A single tyrosine stood on a loop amid the helices of this site, flanked by arginines and a broad stretch of hydrophobic side chains. It belonged to the target, a peptidase S24/S26A/S26B/S26C domain-containing protein from Beggiatoa, possibly represented here by just one domain.

Target sequence: MSEPSTFFWLTMTSGSMMPLMPPQAKIGVHVIAKTALQMGDIAVFIAENKLIAHRVLRIETDGFWQCGDTNLSASKILYAQLIGKVEQIQTVKNTRFLKKSVYLQRSIARCNHFIVRLYPRYPRFSLFLHHLKYYVLKGLFH

Starting minibinder: DLKKEYKKLMKEFKEANKDYKEARKNNGDEDDPEVKKTKKKVHKVLAKIMNFFLENFVGGFDFDFDDDFDFDDFDFDGFDEDFDEFMDDLN

Folding the sequences together gives this model.
Amino acid sequence: MSEPSTFFWLTMTSGSMMPLMPPQAKIGVHVIAKTALQMGDIAVFIAENKLIAHRVLRIETDGFWQCGDTNLSASKILYAQLIGKVEQIQTVKNTRFLKKSVYLQRSIARCNHFIVRLYPRYPRFSLFLHHLKYYVLKGLFH
Amino acid sequence: DLKKEYKKLMKEFKEANKDYKEARKNNGDEDDPEVKKTKKKVHKVLAKIMNFFLENFVGGFDFDFDDDFDFDDFDFDGFDEDFDEFMDDLN
């Protein structure tokens, strides 16, 4: 039996998803089953007794790899921890609907994934790309 | 090949960054017209480098953004050495 979609609002308290989701942004979360999660989505999940909103870098059978857009390391989350995905972002400047930028969100995730994979072996190259990516995104999400 | 194009872009960056550093040294103020002009040139080259990387190593799309970016403390030391190692390891 499938359940109706559930939607709720959260307020960001950290900068891990800057510049897209700055602190104090209101994020609209759509409750989903694991089969609806895709690379590039911003997953909301429970870890260490708190709700975390981070970008999905890779989907696996029992879970997914994720990191914040400002982070340099990824970790795996099990689907049992998954609550939903971000659908809408409200800041003081604007409202964004993520479904209108799917290719951009996927491109960010691919870039993040590569940066994270580079960091252990080529940290200065990885940091260069990380800072440049942030700079580009800051211009896009101003 | 990719290494030739990369070195051309890095030469362009080093020349632009040199001009910017000289403008900062001579004027010392971010509001000075020459500092602003040279900073924009550096930012334009950085966009080219990012798009080169995205196109050749990540796949995807070309980021397009305007000239209003301001990024003061961007440290570029050592990235070219790491990138050269990365390019060598691809063989």
């Amino acid at each position: 039996m499938s359940e109706p979609s559930t939607f709720f609002w959260l307020t960001m308290t950290s900068g891990s998803m800057m510049p897209l989701m700055p602190p104090q942004a209101k994020i609209g979360v759509h409750v989903i089953a694991k089969t609806a999660l895709q690379m590039g989505d911003i997953a909301v999940f429970i870890a260490e007794n708190k709700l975390i909103a981070h970008r999905v870098l890779r989907i696996e059978t029992d879970g997914f790899w994720q990191c914040g857009d400002t982070n340099l390391s990824a970790s795996k989350i099990l689907y049992a921890q998954l609550i939903g995905k971000v659908e809408q972002i409200q800041t003081v400047k604007n409202t964004r609907f993520l479904k209108k930028s799917v290719y951009l969100q996927r491109s960010i995730a691919r870039c993040n994934h590569f940066i994270v994979r580079l960091y252990p072996r080529y940290p200065r190259f990885s940091l260069f790309l990380h800072h440049l990516k942030y700079y580009v995104l800051k211009g896009l999400f101003h | 090949d990719l290494k030739k194009e990369y070195k051309k872009l890095m030469k362009e960056f080093k020349e632009a960054n040199k001009d910017y550093k000289e403008a900062r040294k001579n004027n010392g103020d971010e509001d000075d017209p020459e500092v602003k002009k040279t900073k924009k040139k550096v930012h334009k080259v950085l966009a080219k480098i990012m798009n080169f990387f995205l196109e050749n190593f990540v796949g995807g799309f070309d980021f397009d953004f305007d000239d209003d970016f301001d990024f003061d403390d961007f440290d570029f030391d050592g990235f070219d050495e790491d990138f050269d190692e990365f390019m060598d390891d691809l063989n």

All structures and binding effects described here came from computational prediction, and none was measured in an experiment.

Residues numbered above 100, including that tyrosine, Tyr122, belonged to the target, and all lower numbers to the binder. The binder met the site with its second and third helices and the phenylalanine-rich loop between them. Each step made one or two swaps in the template, the best design up to that point, and was judged against it.

The first step changed phenylalanine 83 to histidine in the third helix, where the old ring had rested against Phe125. The variant underperformed badly in silico and could not be placed reliably on the target. Histidine, smaller and more polar, was probably a poor partner for a hydrophobic ring.

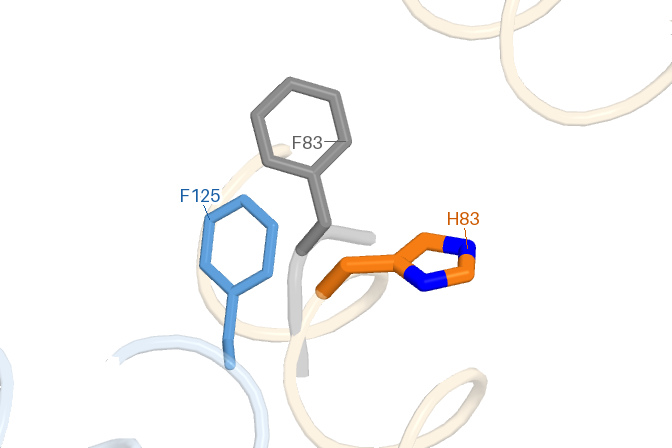
Phenylalanine 83 to histidine beside Phe125, with the old side chain gray, the new one orange and target residues blue. Throughout, dashed lines are the polar contacts of just the one model drawn; the text goes by what most predictions agree on, which may be fewer bonds.

Next came valine 58 to tryptophan, in the second helix, with phenylalanine 79 to leucine, in the third. The valine had touched Arg110 and Phe114, and the phenylalanine Phe128. Predicted affinity decreased, and the binding mode became uncertain. Tryptophan may have been too bulky, though the effects of the two swaps could not be separated.

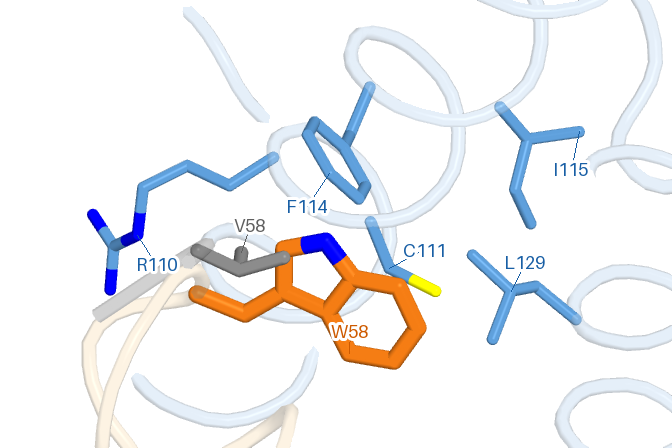
Valine 58 to tryptophan among Arg110, Cys111 and Phe114.

The third step paired phenylalanine 53 to glutamate with phenylalanine 76 to asparagine. Phe53, in the second helix, had lain against Phe114, Phe125 and Leu129, while Phe76, in the third, met Phe128. Predicted affinity fell sharply, and no dependable placement emerged. Both swaps put polar groups against nonpolar surface, where shedding water would have brought little reward.

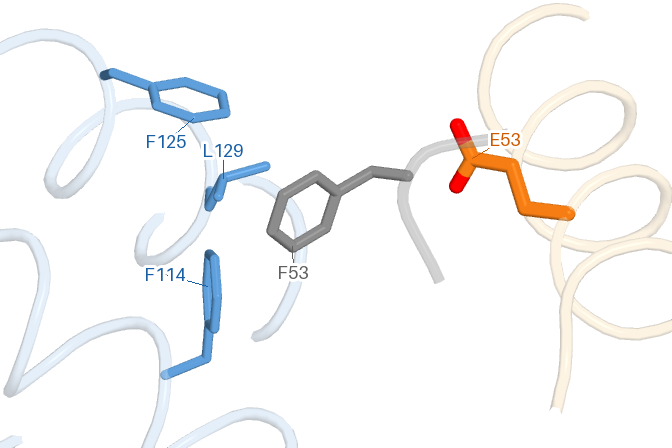
Phenylalanine 53 to glutamate, overlaid on the earlier pose, with Phe114, Phe125 and Leu129.

Aspartate 82 to phenylalanine followed, in the third helix. The aspartate had nestled against Tyr122, Arg124 and Phe125, hydrogen-bonding to the backbone of the latter two and forming a salt bridge with Arg124. In silico the variant underperformed by a wide margin, with no trustworthy pose. Backbone NH groups near the start of a helix need acceptors, which a carboxylate could probably supply and a phenyl ring could not.

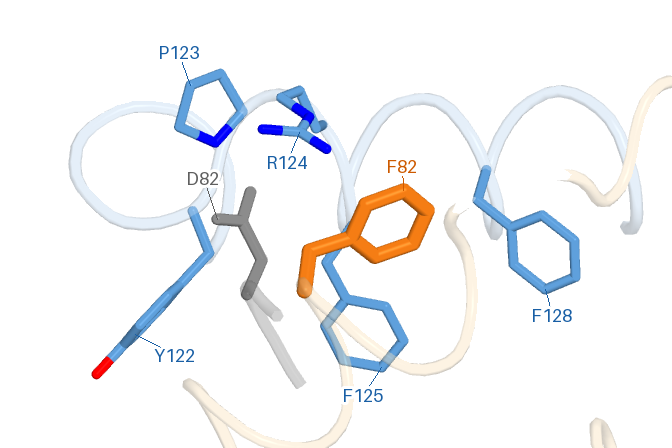
Aspartate 82 to phenylalanine near Tyr122, Arg124 and Phe125.

Step five combined leucine 46 to valine with phenylalanine 61 to asparagine. Leu46 had reached from the second helix to Phe128 and Leu132, and Phe61 from the loop to Ser107. This design underperformed in silico, its position on the target unresolved. Each swap removed hydrophobic surface, and either could have been responsible.

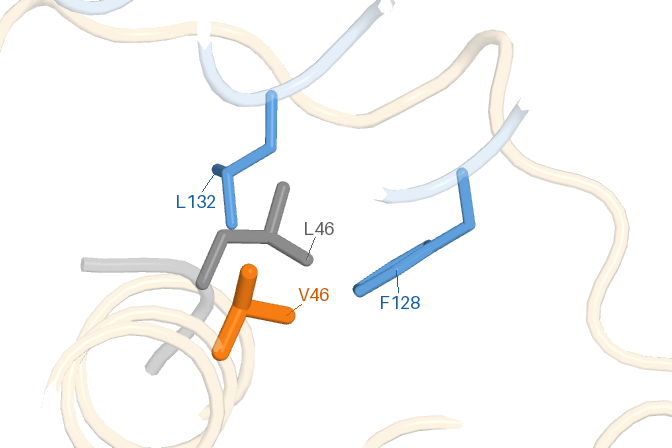
Leucine 46 to valine beside Phe128 and Leu132.

Step six joined valine 58 to isoleucine with aspartate 67 to phenylalanine. The valine had contacted Arg110 and Phe114, while the aspartate, in the loop, had no lasting partner on the target. Predicted affinity increased, and the pair entered the template. Ile58 also reached Cys111, Phe67 met Val136, and Phe74 picked up Tyr135. Both swaps plausibly buried more nonpolar surface, so neither could take sole credit.

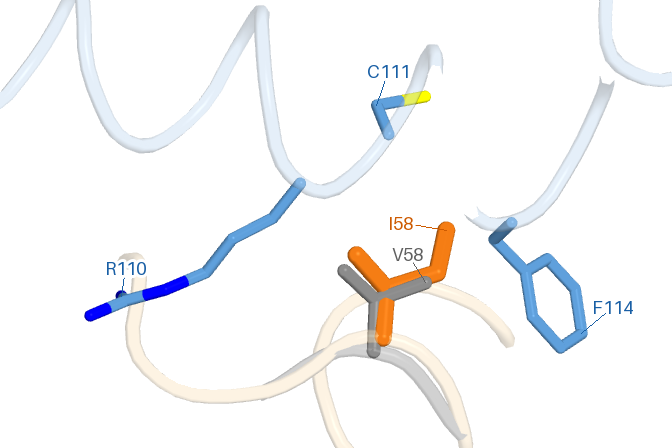
Valine 58 to isoleucine among Arg110, Cys111 and Phe114.

Phenylalanine 79 to valine replaced a ring that by then touched both Phe125 and Phe128. The variant strongly outperformed the template in silico and took its place. Val79 lay against Arg124 and Phe128, and Met10 gained contact with Phe128, although Glu81 lost its salt bridge to Arg124. A compact hydrophobic group may have let the binder settle more comfortably around Phe128.

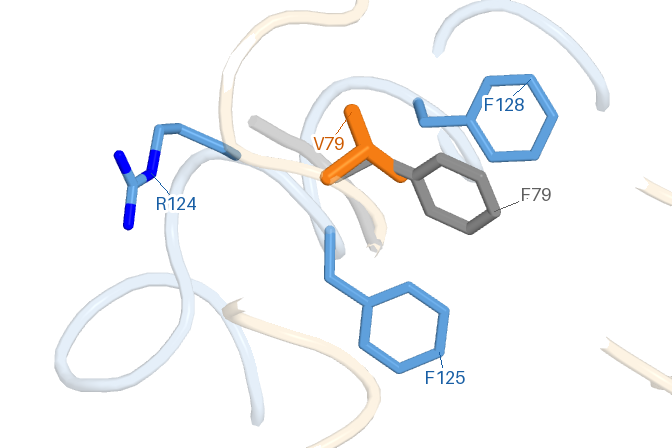
Phenylalanine 79 to valine with Arg124, Phe125 and Phe128.

The eighth step made phenylalanine 76 to isoleucine and aspartate 82 to leucine, altering a contact with Phe128 and the polar network at Arg124 and Phe125. A large decrease in predicted affinity followed, and the complex could not be modelled with confidence. Leucine, like phenylalanine before it, offered the target backbone no acceptor, though the swap at 76 may also have contributed.

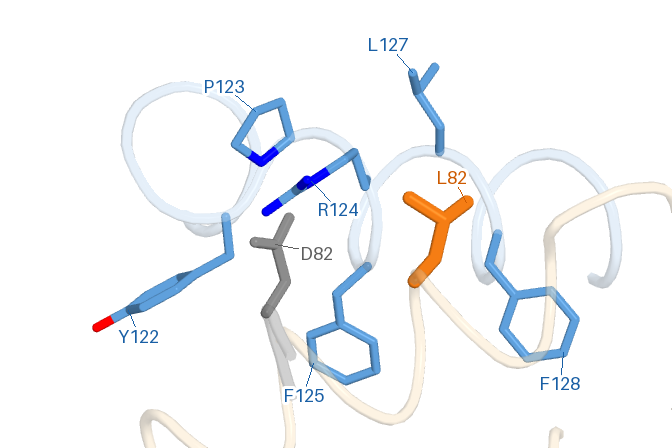
Aspartate 82 to leucine, overlaid on the earlier pose, near Tyr122, Arg124 and Phe125.

Isoleucine 58 to valine and phenylalanine 67 to aspartate then restored two starting residues. Ile58 had touched Arg110, Cys111 and Phe114, and Phe67 had lain on Tyr135 and Gly139. Predicted affinity decreased. Val58 kept the same partners, but Asp67 held none, Ile49 left Leu132, and Phe61 shifted from Tyr103 to Ser107. This hinted that the ring at 67 mattered, without isolating it.

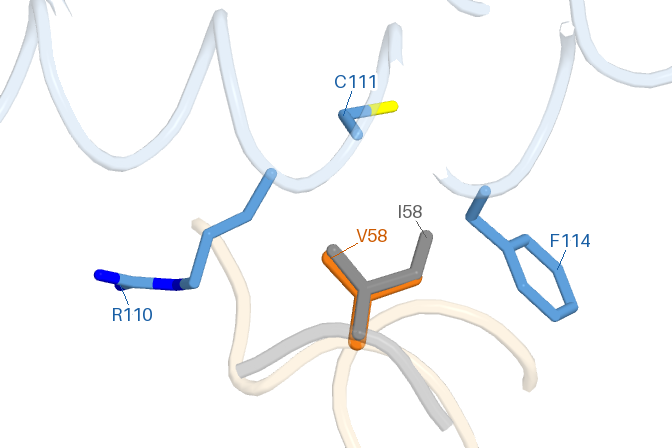
Isoleucine 58 to valine with Arg110, Cys111 and Phe114.

Step ten took glutamate 85 to glycine and aspartate 89 to threonine, late in the third helix. Both acids had formed salt bridges with Arg121 and contacted Tyr122, Asp89 through a hydrogen bond. Predicted affinity was essentially unchanged, and the template stayed. Gly85 hydrogen-bonded to Tyr122 through its backbone, Thr89 only grazed Arg121 and Tyr122, and Phe69 moved from Tyr135 to His142. The salt bridges apparently contributed little, perhaps because water competed for them.

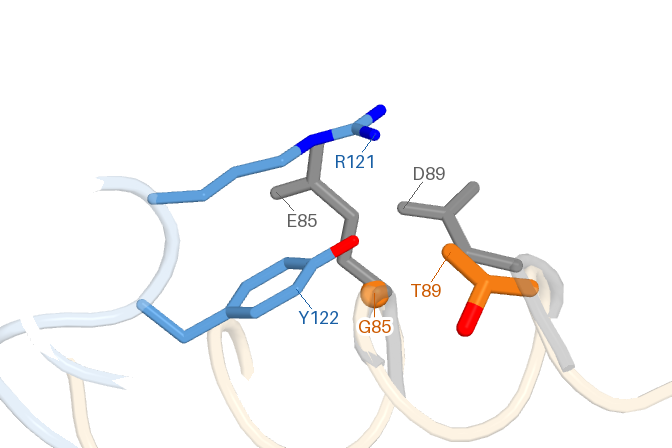
Glutamate 85 to glycine and aspartate 89 to threonine beside Arg121 and Tyr122.

In the loop, phenylalanine 65 to methionine accompanied phenylalanine 71 to arginine. The rings had touched Val136 and Tyr135, respectively. The variant matched the template in silico and was not adopted. Met65 found no consistent partner, but Arg71 still lay against Tyr135, and Asp70 gained a salt bridge with Lys138. Arginine can stack on aromatic rings, and the gains may have offset the loss.

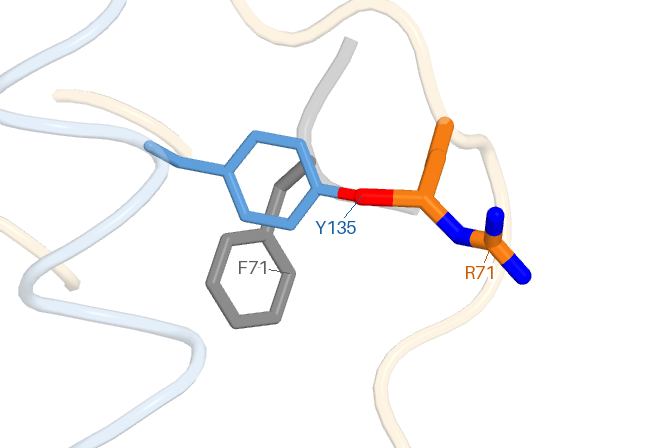
Phenylalanine 71 to arginine beside Tyr135, with the old binder overlaid on the new pose.

Aspartate 82 to glutamate lengthened the acid that engaged Tyr122, Arg124 and Phe125. Predicted affinity held about level, so the aspartate remained. Glu82 lost the salt bridge and the packing against Phe125 but preserved the hydrogen bonds to the Arg124 and Phe125 backbone, while Phe69 gained a backbone hydrogen bond to Tyr135. Set beside the hydrophobic swaps here, this suggested that satisfying the target backbone mattered more than pairing charges.

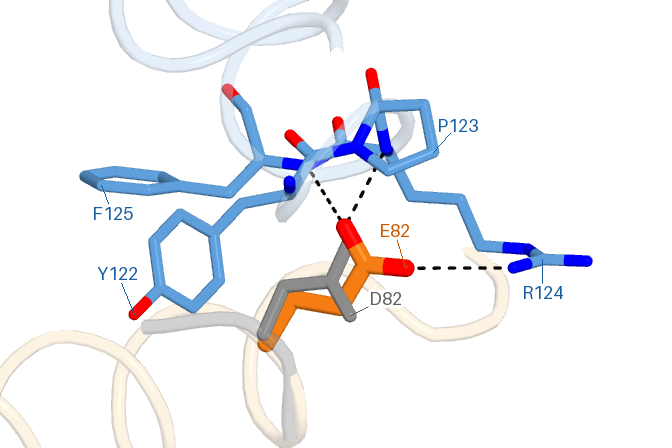
Aspartate 82 to glutamate with Tyr122, Arg124 and Phe125.

Methionine 10 to glycine removed a side chain that had stretched from the first helix to Phe128. The result underperformed in silico. Gly10 no longer held contact with the target, probably leaving Phe128 less covered, and glycine may also have loosened the helix.

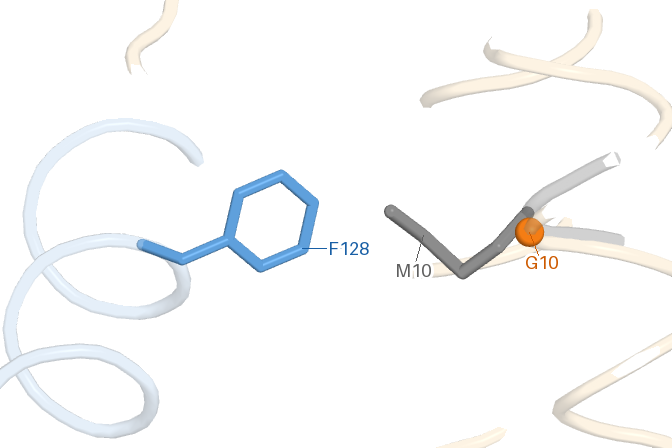
Methionine 10 to glycine near Phe128.

Isoleucine 58 to threonine altered the residue facing Arg110, Cys111 and Phe114. Predicted affinity dropped steeply. Thr58 retained only Phe114, and although Leu54 reached Cys111 and Phe61 met Ser107, Ile49 lost Leu132. Threonine is shaped much like valine, which had been tolerated better, so its hydroxyl was the likely problem.

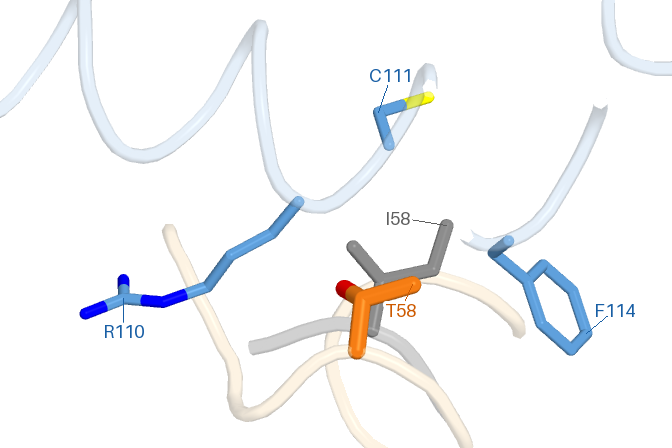
Isoleucine 58 to threonine among Arg110, Cys111 and Phe114.

Glutamate 85 to glutamine neutralized a residue that had paired with Arg121 and leaned on Tyr122. There was no appreciable change in predicted affinity, and the swap was left out. Gln85 kept Tyr122 without the salt bridge, and Phe61 touched Ser107. Again the charge at 85 seemed dispensable.

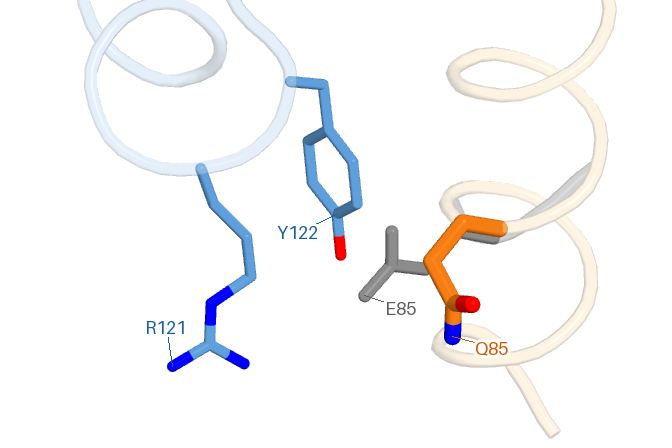
Glutamate 85 to glutamine beside Arg121 and Tyr122.

Valine 79 to asparagine changed the side chain lying against Arg124 and Phe128. In silico this variant underperformed severely. Asn79 made no persistent contact with the target. Since valine had beaten both a large ring and a similarly sized amide, the position appeared to need something both small and nonpolar.

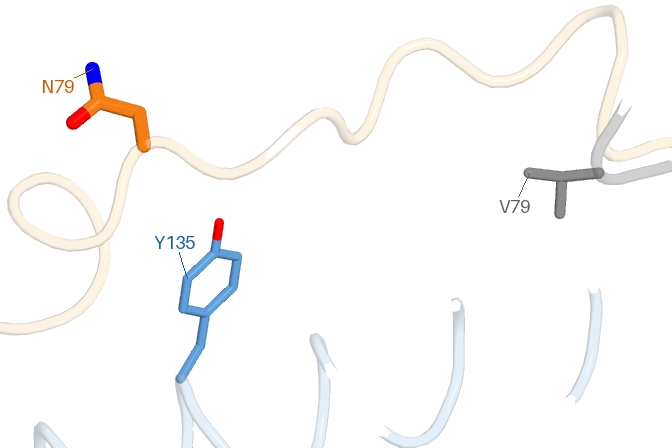
Valine 79 to asparagine, with the old binder overlaid on the new pose and the target's Tyr135 drawn.

Phenylalanine 63 to methionine replaced a loop ring that had spanned Leu104 and Leu140. The design performed on a par with the template in silico and did not displace it. Met63 touched only Leu104, suggesting that a flexible hydrophobic chain sufficed here.

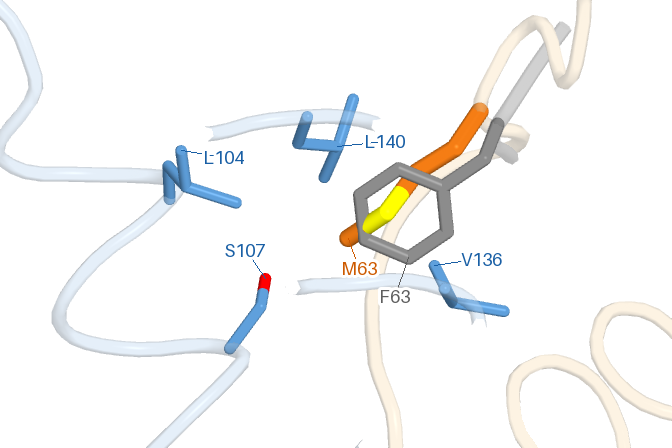
Phenylalanine 63 to methionine near Leu104, Ser107, Val136 and Leu140.

With isoleucine 58 to tyrosine, a ring replaced the branched chain that met Arg110, Cys111 and Phe114. The decrease in predicted affinity was large. Tyr58 kept Cys111 and Phe114 but lost Arg110, and Phe61 came away from Tyr103. Consistent with the tryptophan variant, the space seemed too tight for an aromatic group.

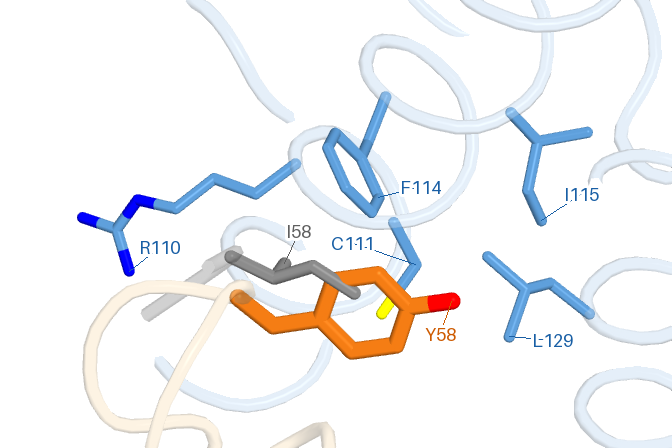
Isoleucine 58 to tyrosine among Arg110, Cys111 and Phe114.

Glycine 78 to alanine added a methyl group in the third helix, where the glycine had only brushed Arg124. The variant outperformed the template in silico and was kept. Ala78 packed against Arg124, and the loop contacts shifted: Phe61 gained Ser107, Phe65 gained Gly139 and Phe67 gained Leu132. Meanwhile Ile49 lost Leu132 and Phe69 lost Tyr135. The methyl probably filled a small gap, and alanine may also have steadied the helix.

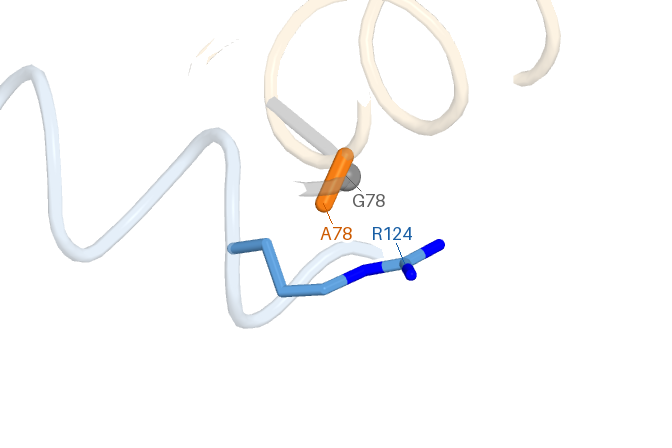
Glycine 78 to alanine beside Arg124.

That design was the best overall. It carried valine 58 to isoleucine, aspartate 67 to phenylalanine, glycine 78 to alanine and phenylalanine 79 to valine, and it far outperformed the start in silico, with a confidently modelled interface.

Final minibinder: DLKKEYKKLMKEFKEANKDYKEARKNNGDEDDPEVKKTKKKVHKVLAKIMNFFLENFIGGFDFDFDFDFDFDDFDFDAVDEDFDEFMDDLN

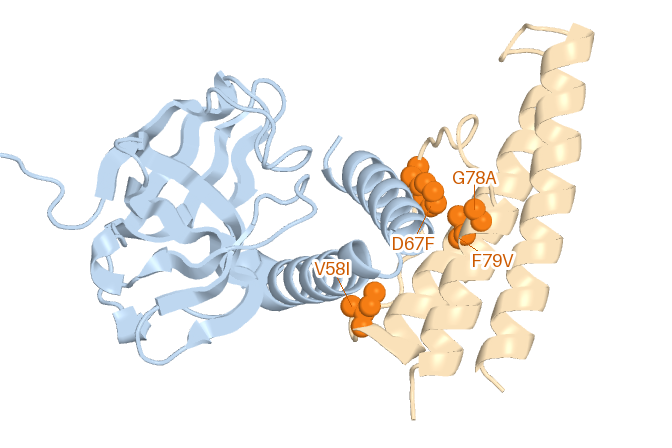
The final complex, with the target pale blue, the binder pale orange and side chains that differ from the start as orange spheres.

The predictions favored a binder that covered the target's hydrophobic helices with closely fitted side chains. They favored phenylalanine at 83 against Phe125, methionine at 10 against Phe128, and a medium, branched, nonpolar residue at 58 against Arg110, Cys111 and Phe114. Near Arg124 and Phe128, small hydrophobic residues did best, with alanine at 78 and valine at 79. Leu46, Phe53, Phe61, Phe67 and Phe76 also appeared useful, though each was tested only in paired swaps.

The chief polar requirement appeared to be a carboxylate at 82, from aspartate or glutamate, accepting hydrogen bonds from the backbone of Arg124 and Phe125. The acids facing Arg121 and the loop rings at 63, 65 and 71 tolerated the replacements tried. The predictions argued against hydrophobic residues at 82, large rings at 58 or 79, glycine at 10, and polar side chains at 58, 79 or 83.